Scientist: Which surface does this nanobody cover on its target, a Bacillota protein containing a helicase superfamily 3 single-stranded DNA/RNA virus domain?

The target sequence is: MVNLLIGPKGTGKTQIMIDLANKAVKDCNGNVVFIKKSHQDTFNLSFDIRVICMDDYAKVTGADAYLGFIYGMLSANHDIEAVFIDGLLKHSGISSDHMPAFIEELKNISKNDNVDFYVSLSAEKDSLAGVDMTDCTLLN

The starting nanobody is: QLQLVESGGGLVQAGGSLRLSCTASGSTYEMGWFRQGPGKEREFVAVISGSGDSTYYVDSVKGRFTISRDNAKNTLYLQMNSLKSEDTAVYYCAARVRGGIRAPYWGKGTRVTVSS

The two are predicted to dock like this:
Amino acid sequence: MVNLLIGPKGTGKTQIMIDLANKAVKDCNGNVVFIKKSHQDTFNLSFDIRVICMDDYAKVTGADAYLGFIYGMLSANHDIEAVFIDGLLKHSGISSDHMPAFIEELKNISKNDNVDFYVSLSAEKDSLAGVDMTDCTLLN
Amino acid sequence: QLQLVESGGGLVQAGGSLRLSCTASGSTYEMGWFRQGPGKEREFVAVISGSGDSTYYVDSVKGRFTISRDNAKNTLYLQMNSLKSEDTAVYYCAARVRGGIRAPYWGKGTRVTVSS
């Protein structure tokens, strides 16, 4: 399942993502990964959660590179059950033109690898009008 | 790989203070303190960002405990004031490092006993 949180900056999406990740790591038998942009902020995020800061991987930019990163992570770590991507548009370099295809591939990965995705986007909802919401859940 | 060594635990009377230290063998990003009381699960106490500019505390220690770090010394601190018997626990240092997907590193712990 691909779960989406979409809205303007400062609307509490990061705290919702943290709360969901903390619940998921308690409820699952595998691992939870939380992807964010920067090391500079800290949260009450459980230390049982694996944290990736994309500022450490500056060459990962654009849809294909980001998907390659996700494929590499999942192919090497078969015990991942949930992936949280906070602030995707802040660090991914994925244009709005490519976002529908990117979300479609996340749905394929979720089905094939039994991984739930949670993605927060600092954007107006109409800027993502091309996204097919079939097999997606809008959390806000 | 990364080693974390805690120190500063001991026996202290209620209302007293202790300062815990944790020295890392290399550079770290986010670091935290956790504790495990008798018969309890390990619980979050406090966390600090890699730069030291952002902190977070469990409600039961706010105003009494202060987390800090000295990155020149690769050392994390926990200043514990106004100690209560419920603060009795083994205190663990934990750290995240670059590389992301790995589990955080944990120290072996230092025991704090608060007597009445």

Colleague: Mostly the target loop from H39 to I49, plus the following strand and the area around D56. Several binder side chains gather around target F47. Numbering runs sequentially along each chain, with no antibody scheme. The structures are modelled, so every effect on binding is a prediction, not a measurement.

Scientist: Does Y29D+P104A in the binder weaken binding?

Colleague: No, it strengthens predicted binding and becomes the current lead. Y29 rests against target H39, whereas aspartate hydrogen-bonds to it, plausibly a better match for histidine. Binder R98 also gains a bond to H39, though S54 loses one to target T42. A104 keeps proline's contact with target F47. Either mutation could be responsible.

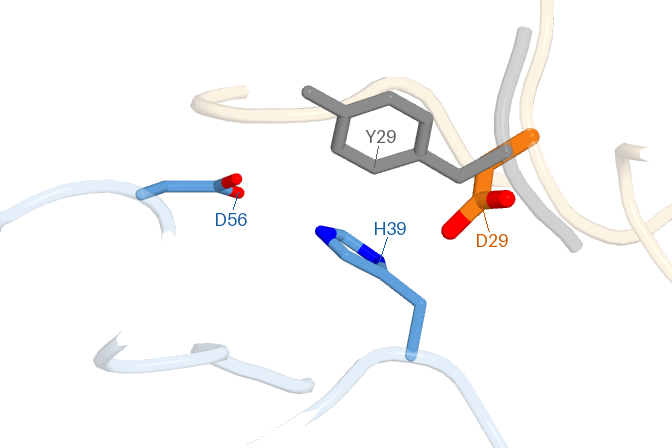
Y29D near target H39 and D56, with the old side chain gray, the new one orange and target residues blue. Here and below, any dashes link polar atoms that lie close in one sampled model; the text follows the consensus of the predictions, so the two can differ.

Scientist: Is S54D+A103R predicted to strengthen or weaken binding?

Colleague: To weaken it, so the lead stays. Binder A103 fits against target D48, I49 and R50, while arginine there puts a positive charge near R50. That repulsion may outweigh position 54 trading contact with target F43 for a bond to the T42 backbone.

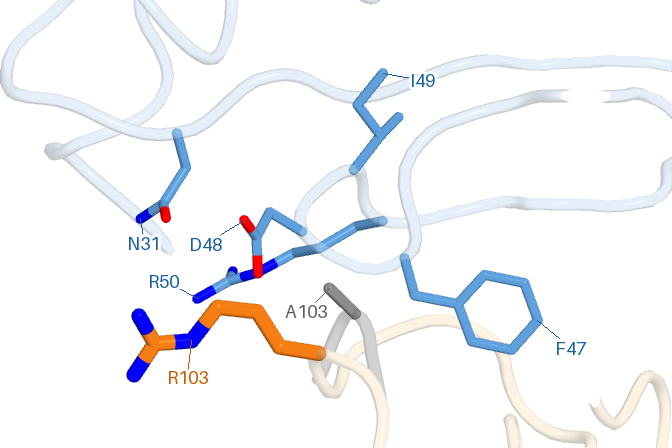
A103R with target N31, F47, D48, I49 and R50.

Scientist: With S49I+Y56T, would the complex be more or less stable?

Colleague: Far less stable, by prediction. Binder S49 and Y56 both lie against target F43 in the current lead. Enlarging one and removing the other's ring may spoil that fit, but the variant cannot be placed reliably on the target.

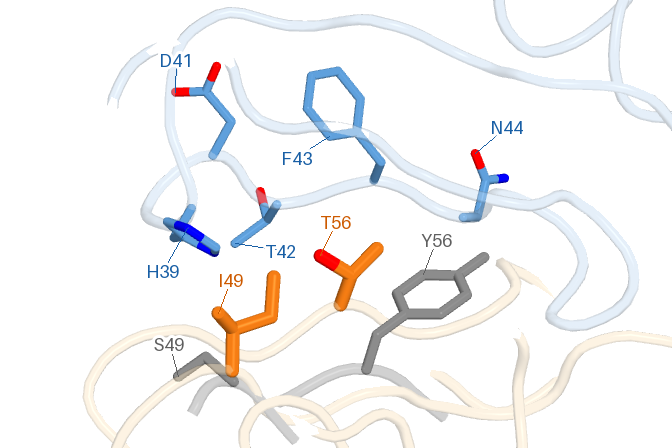
S49I+Y56T with target H39 and D41 through N44.

Scientist: Does Y56T+R98Y weaken binding?

Colleague: Yes, predicted binding drops. T56 loses tyrosine's contact with target F43 and only grazes N44. Y98 still touches target H39 but lacks arginine's hydrogen bond. Either loss could matter.

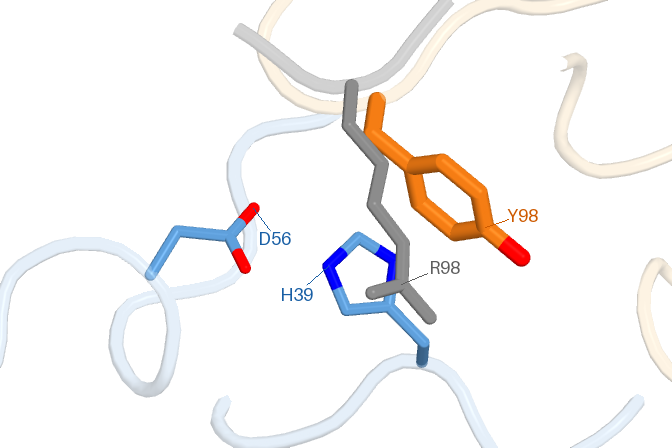
R98Y beside target H39 and D56.

Scientist: Should D29I+A94F strengthen or weaken binding?

Colleague: It is predicted to weaken it greatly, leaving no dependable binding arrangement. Isoleucine cannot make aspartate's hydrogen bond to target H39, and phenylalanine may be too large where binder A94 meets target F47.

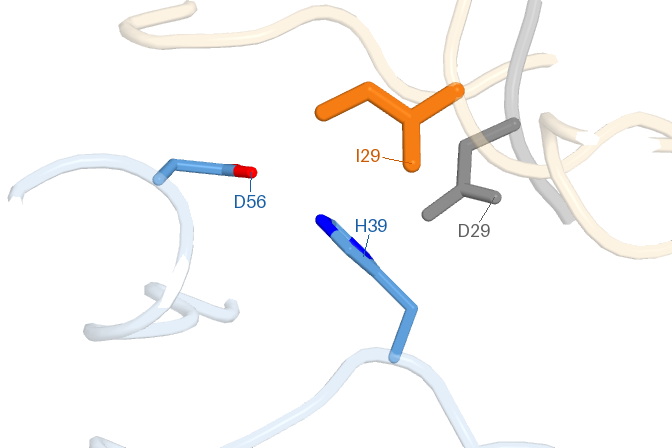
D29I near target H39 and D56.

Scientist: Would R98W+G100T make the complex more or less stable?

Colleague: Much less stable in the model. Tryptophan keeps the bond to target H39, and position 100 shifts from brushing target R50 to brushing V51 and Y57. Binder I101 and S54 gain contacts, but A103 loses target D48, I49 and R50, suggesting that the bulkier residues rearrange this binding loop.

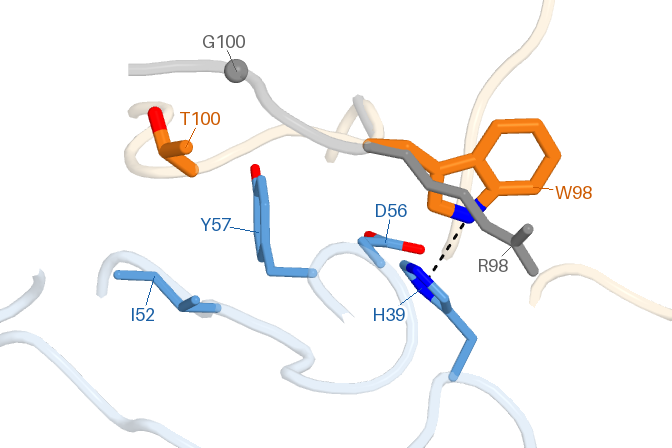
R98W+G100T with target H39, I52, D56 and Y57.

Scientist: Does I101G+R102P weaken binding?

Colleague: No, predicted binding improves, and both mutations join the lead. The old residues only skim target R50. P102 does the same, but the backbone of G101 now hydrogen-bonds to it, and binder S54 regains its bond to the target T42 backbone. Glycine's flexibility may allow the approach, and removing a positive charge near R50 may also help.

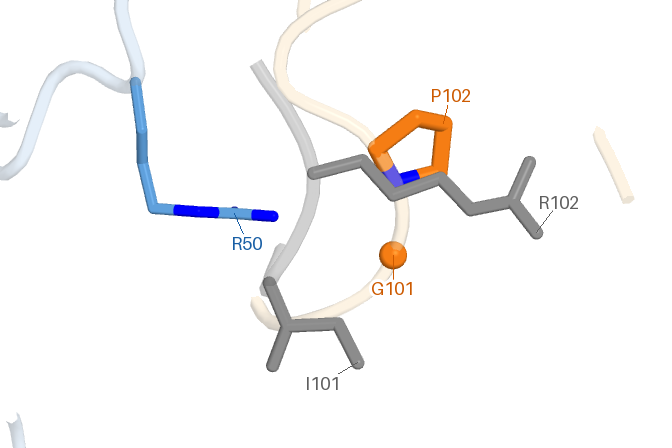
I101G+R102P beside target R50.

Scientist: Is S54R+R96I expected to strengthen or weaken binding?

Colleague: To weaken it sharply, with no trustworthy modelled complex. In the current lead, binder R96 bonds to the backbone of target S46 and I49 while lying against F47 and V51. Isoleucine's side chain cannot make those bonds, a likely cost, although S54R may also disturb the bond to target T42.

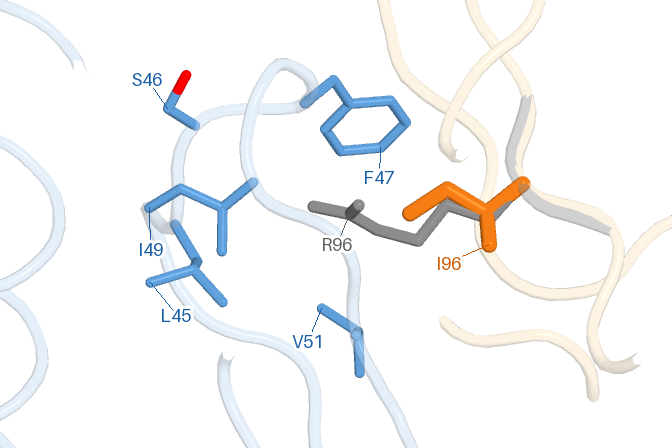
R96I laid onto the earlier design's pose, with target L45, S46, F47, I49 and V51.

Scientist: If D29G+P102R went in, would the complex be more or less stable?

Colleague: Less stable, as computed. Glycine gives up the bond and packing with target H39, and R102 finds no lasting partner where proline grazes target R50. Binder E30 also loses its bond to target T42, so the effect seems to spread to a neighbour.

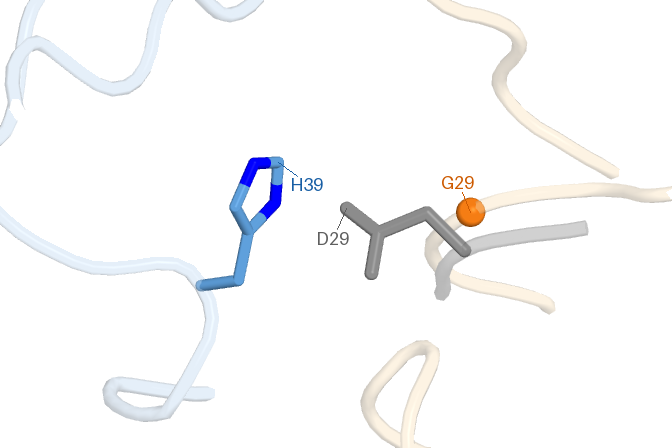
D29G beside target H39.

Scientist: Does G101E+P102E weaken binding?

Colleague: No, predicted binding looks unaffected, and the lead is unchanged. E101 keeps the backbone bond to target R50, so that bond does not require glycine, while E102, like proline, hardly reaches R50. Binder G100 gains a bond to R50, perhaps offset by E30 and S54 losing theirs to target T42.

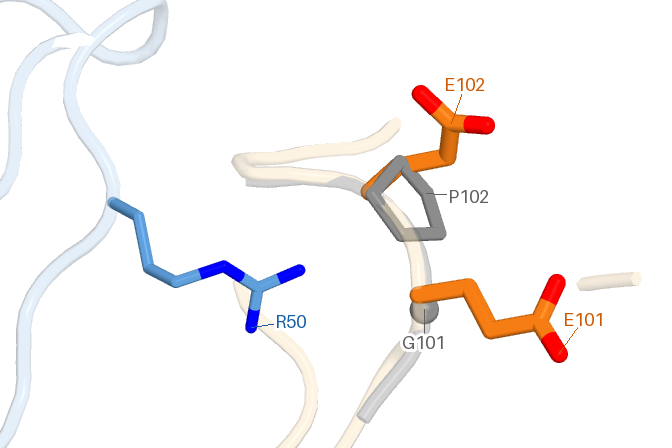
G101E+P102E beside target R50.

Scientist: Is S54E+Y56S predicted to strengthen or weaken binding?

Colleague: To weaken it considerably. E54 keeps the bond to the target T42 backbone but brings negative charge near target D41. S56 bonds to target N44, yet gives up tyrosine's packing against F43 and N44. Repulsion and the missing ring are both plausible causes.

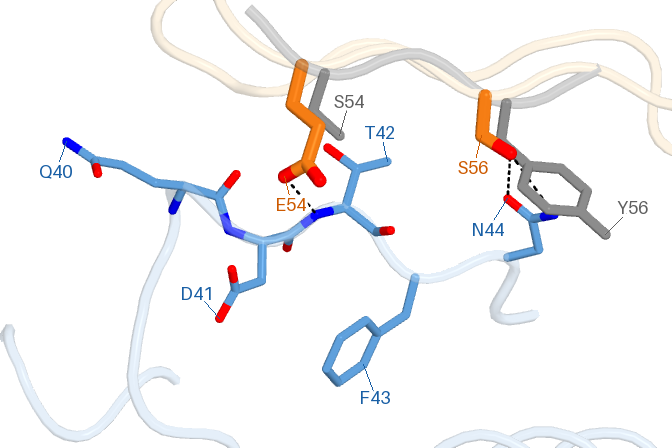
S54E+Y56S with target Q40 through N44.

Scientist: Would I48F+S54V leave the complex more or less stable?

Colleague: Less stable, in the prediction. Binder I48 scarcely meets target T42, and F48 makes no consistent contact. V54 rests against target Q40 and T42 but loses serine's hydrogen bond, possibly a poor trade on this polar patch.

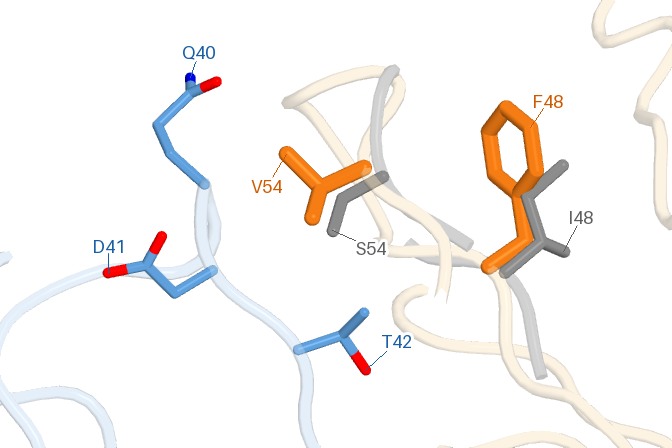
I48F+S54V with target Q40, D41 and T42.

Scientist: Does D29N+I48P weaken binding?

Colleague: Yes, predicted binding falls steeply. Neutral N29 touches target H39 without aspartate's hydrogen bond, and binder E30 and S54 lose their bonds to target T42, though others form elsewhere. Position 48 stays marginal to the interface, but proline could distort the nanobody strand that carries it.

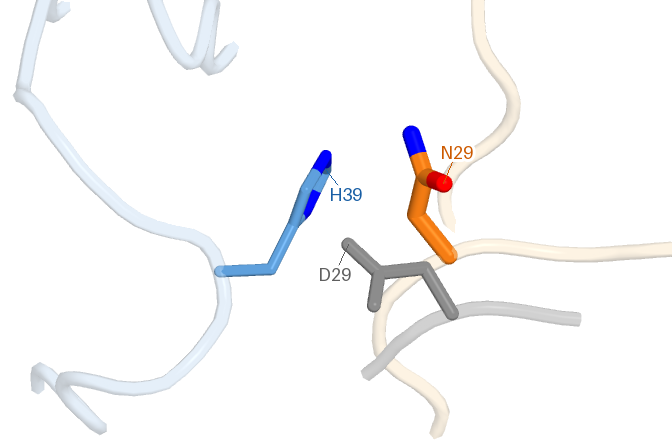
D29N beside target H39.

Scientist: Should G99R+P102E strengthen or weaken binding?

Colleague: It is predicted to strengthen it, and this becomes the current lead. The side chains explain little: both old residues graze target R50, as does E102, while R99 has no stable contact. However, the binder backbone gains hydrogen bonds from G100 to target Y57 and from G101 to the target V51 backbone, as A103 leaves target D48 and R50. The loop apparently settles into a better position.

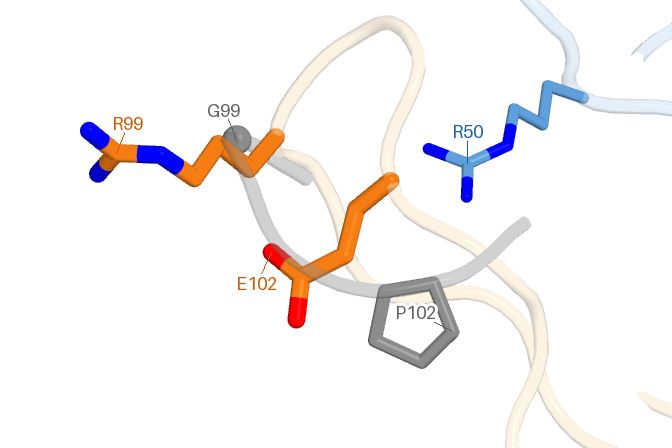
G99R+P102E near target R50, with the old binder laid onto the new pose.

Scientist: With A94L+G100Y, is the complex more or less stable?

Colleague: Far less stable by prediction, and its geometry is uncertain. Leucine may crowd target F47 where alanine fits, and tyrosine may prevent the backbone shape that lets binder G100 bond to target Y57.

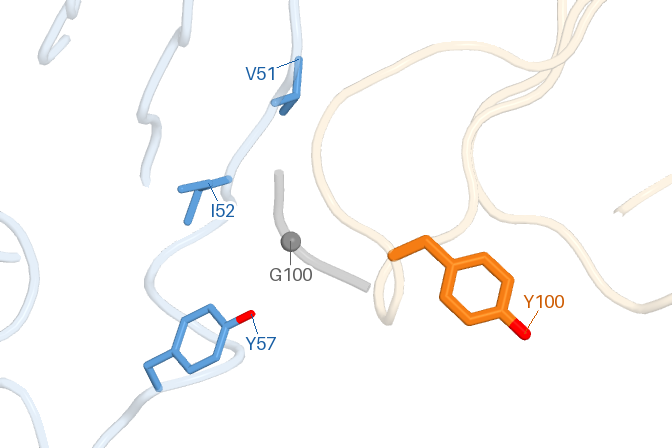
G100Y laid onto the earlier design's pose, with target V51, I52 and Y57.

Scientist: Does D29G+G100S weaken binding?

Colleague: Yes, by a large predicted margin. G29 lets go of target H39, and S100 loses glycine's backbone bond to target Y57. Binder E30 and R98 also lose their bonds to target T42 and H39, so two binding loops appear to loosen together.

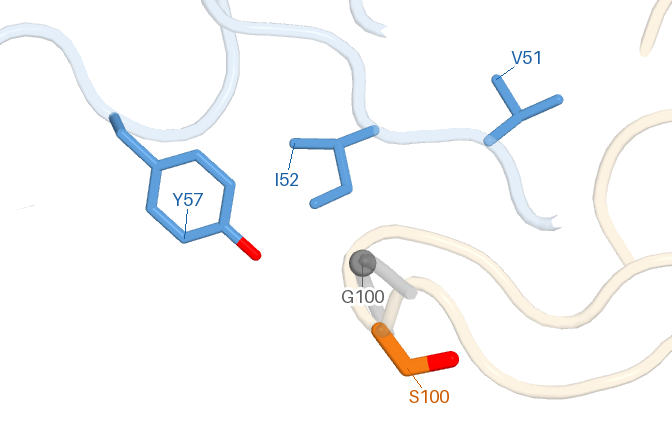
G100S with target V51, I52 and Y57.

Scientist: Is D29Y+M31A expected to strengthen or weaken binding?

Colleague: The prediction is much weaker binding, with no convincing placement. The variant removes the aspartate that bonds to target H39. Yet the starting design docks with Y29, so M31A may contribute: methionine hardly touches target F47 but could support the binder's own fold.

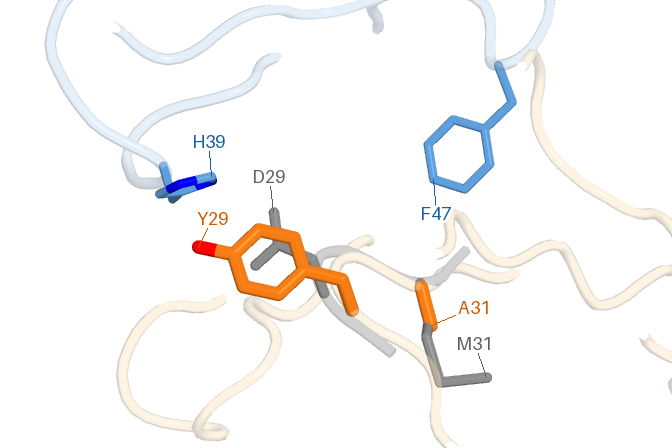
D29Y+M31A with target H39 and F47.

Scientist: Would G101Q+E102D make the complex more or less stable?

Colleague: Much less stable, as modelled. Q101 keeps the backbone bond to target R50 but loses the one to V51, and binder G100 loses its bond to target Y57. D102, like glutamate, only brushes R50. The loop seems to slip, despite a new bond from binder R99 to the target D56 backbone.

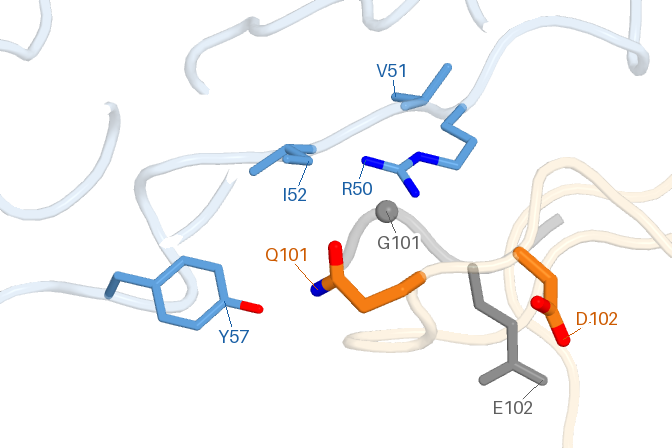
G101Q+E102D with target R50, V51, I52 and Y57.

Scientist: Which design is best overall?

Colleague: The one carrying Y29D+G99R+I101G+R102E+P104A. It is predicted to bind far better than the start, with a confidently modelled interface.

Its sequence is: QLQLVESGGGLVQAGGSLRLSCTASGSTDEMGWFRQGPGKEREFVAVISGSGDSTYYVDSVKGRFTISRDNAKNTLYLQMNSLKSEDTAVYYCAARVRRGGEAAYWGKGTRVTVSS

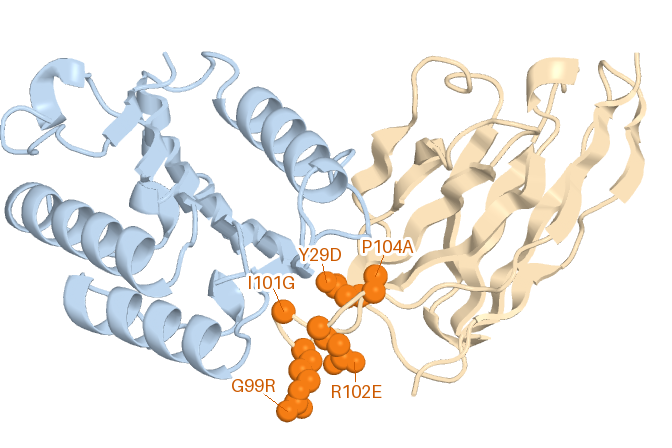
The whole final complex, with the target pale blue, the binder pale orange and side chains that differ from the start as orange spheres.

Scientist: So what does this target want from a binder?

Colleague: The predictions favor a snug enclosure for target F47, formed by binder E30, F34, V47, A94, R96, A104 and W106. Position 94 appears to need a small side chain, and arginine at 96 adds hydrogen bonds to the target backbone.

Around that core, they favor aspartate at binder 29 for target H39, arginine at 98 to reach H39 and form a salt bridge with target D56, and tyrosine at binder 56 against target F43 and N44. Binder E30 bonds to target T42, and binder R42 pairs with target D48. Glycines at 100 and 101 suit backbone bonding to target Y57, R50 and V51, although glutamate at 101 is tolerated in an earlier lead.

They disfavor bulk at binder 94, replacing G100, positive charge at 102 or 103 near target R50, and giving up D29, Y56, R96 or R98. Variants with a charged residue or valine in place of binder S54 also fare worse. Because every variant changes two residues, these preferences are inferences from pairs, firmest where different variants agree.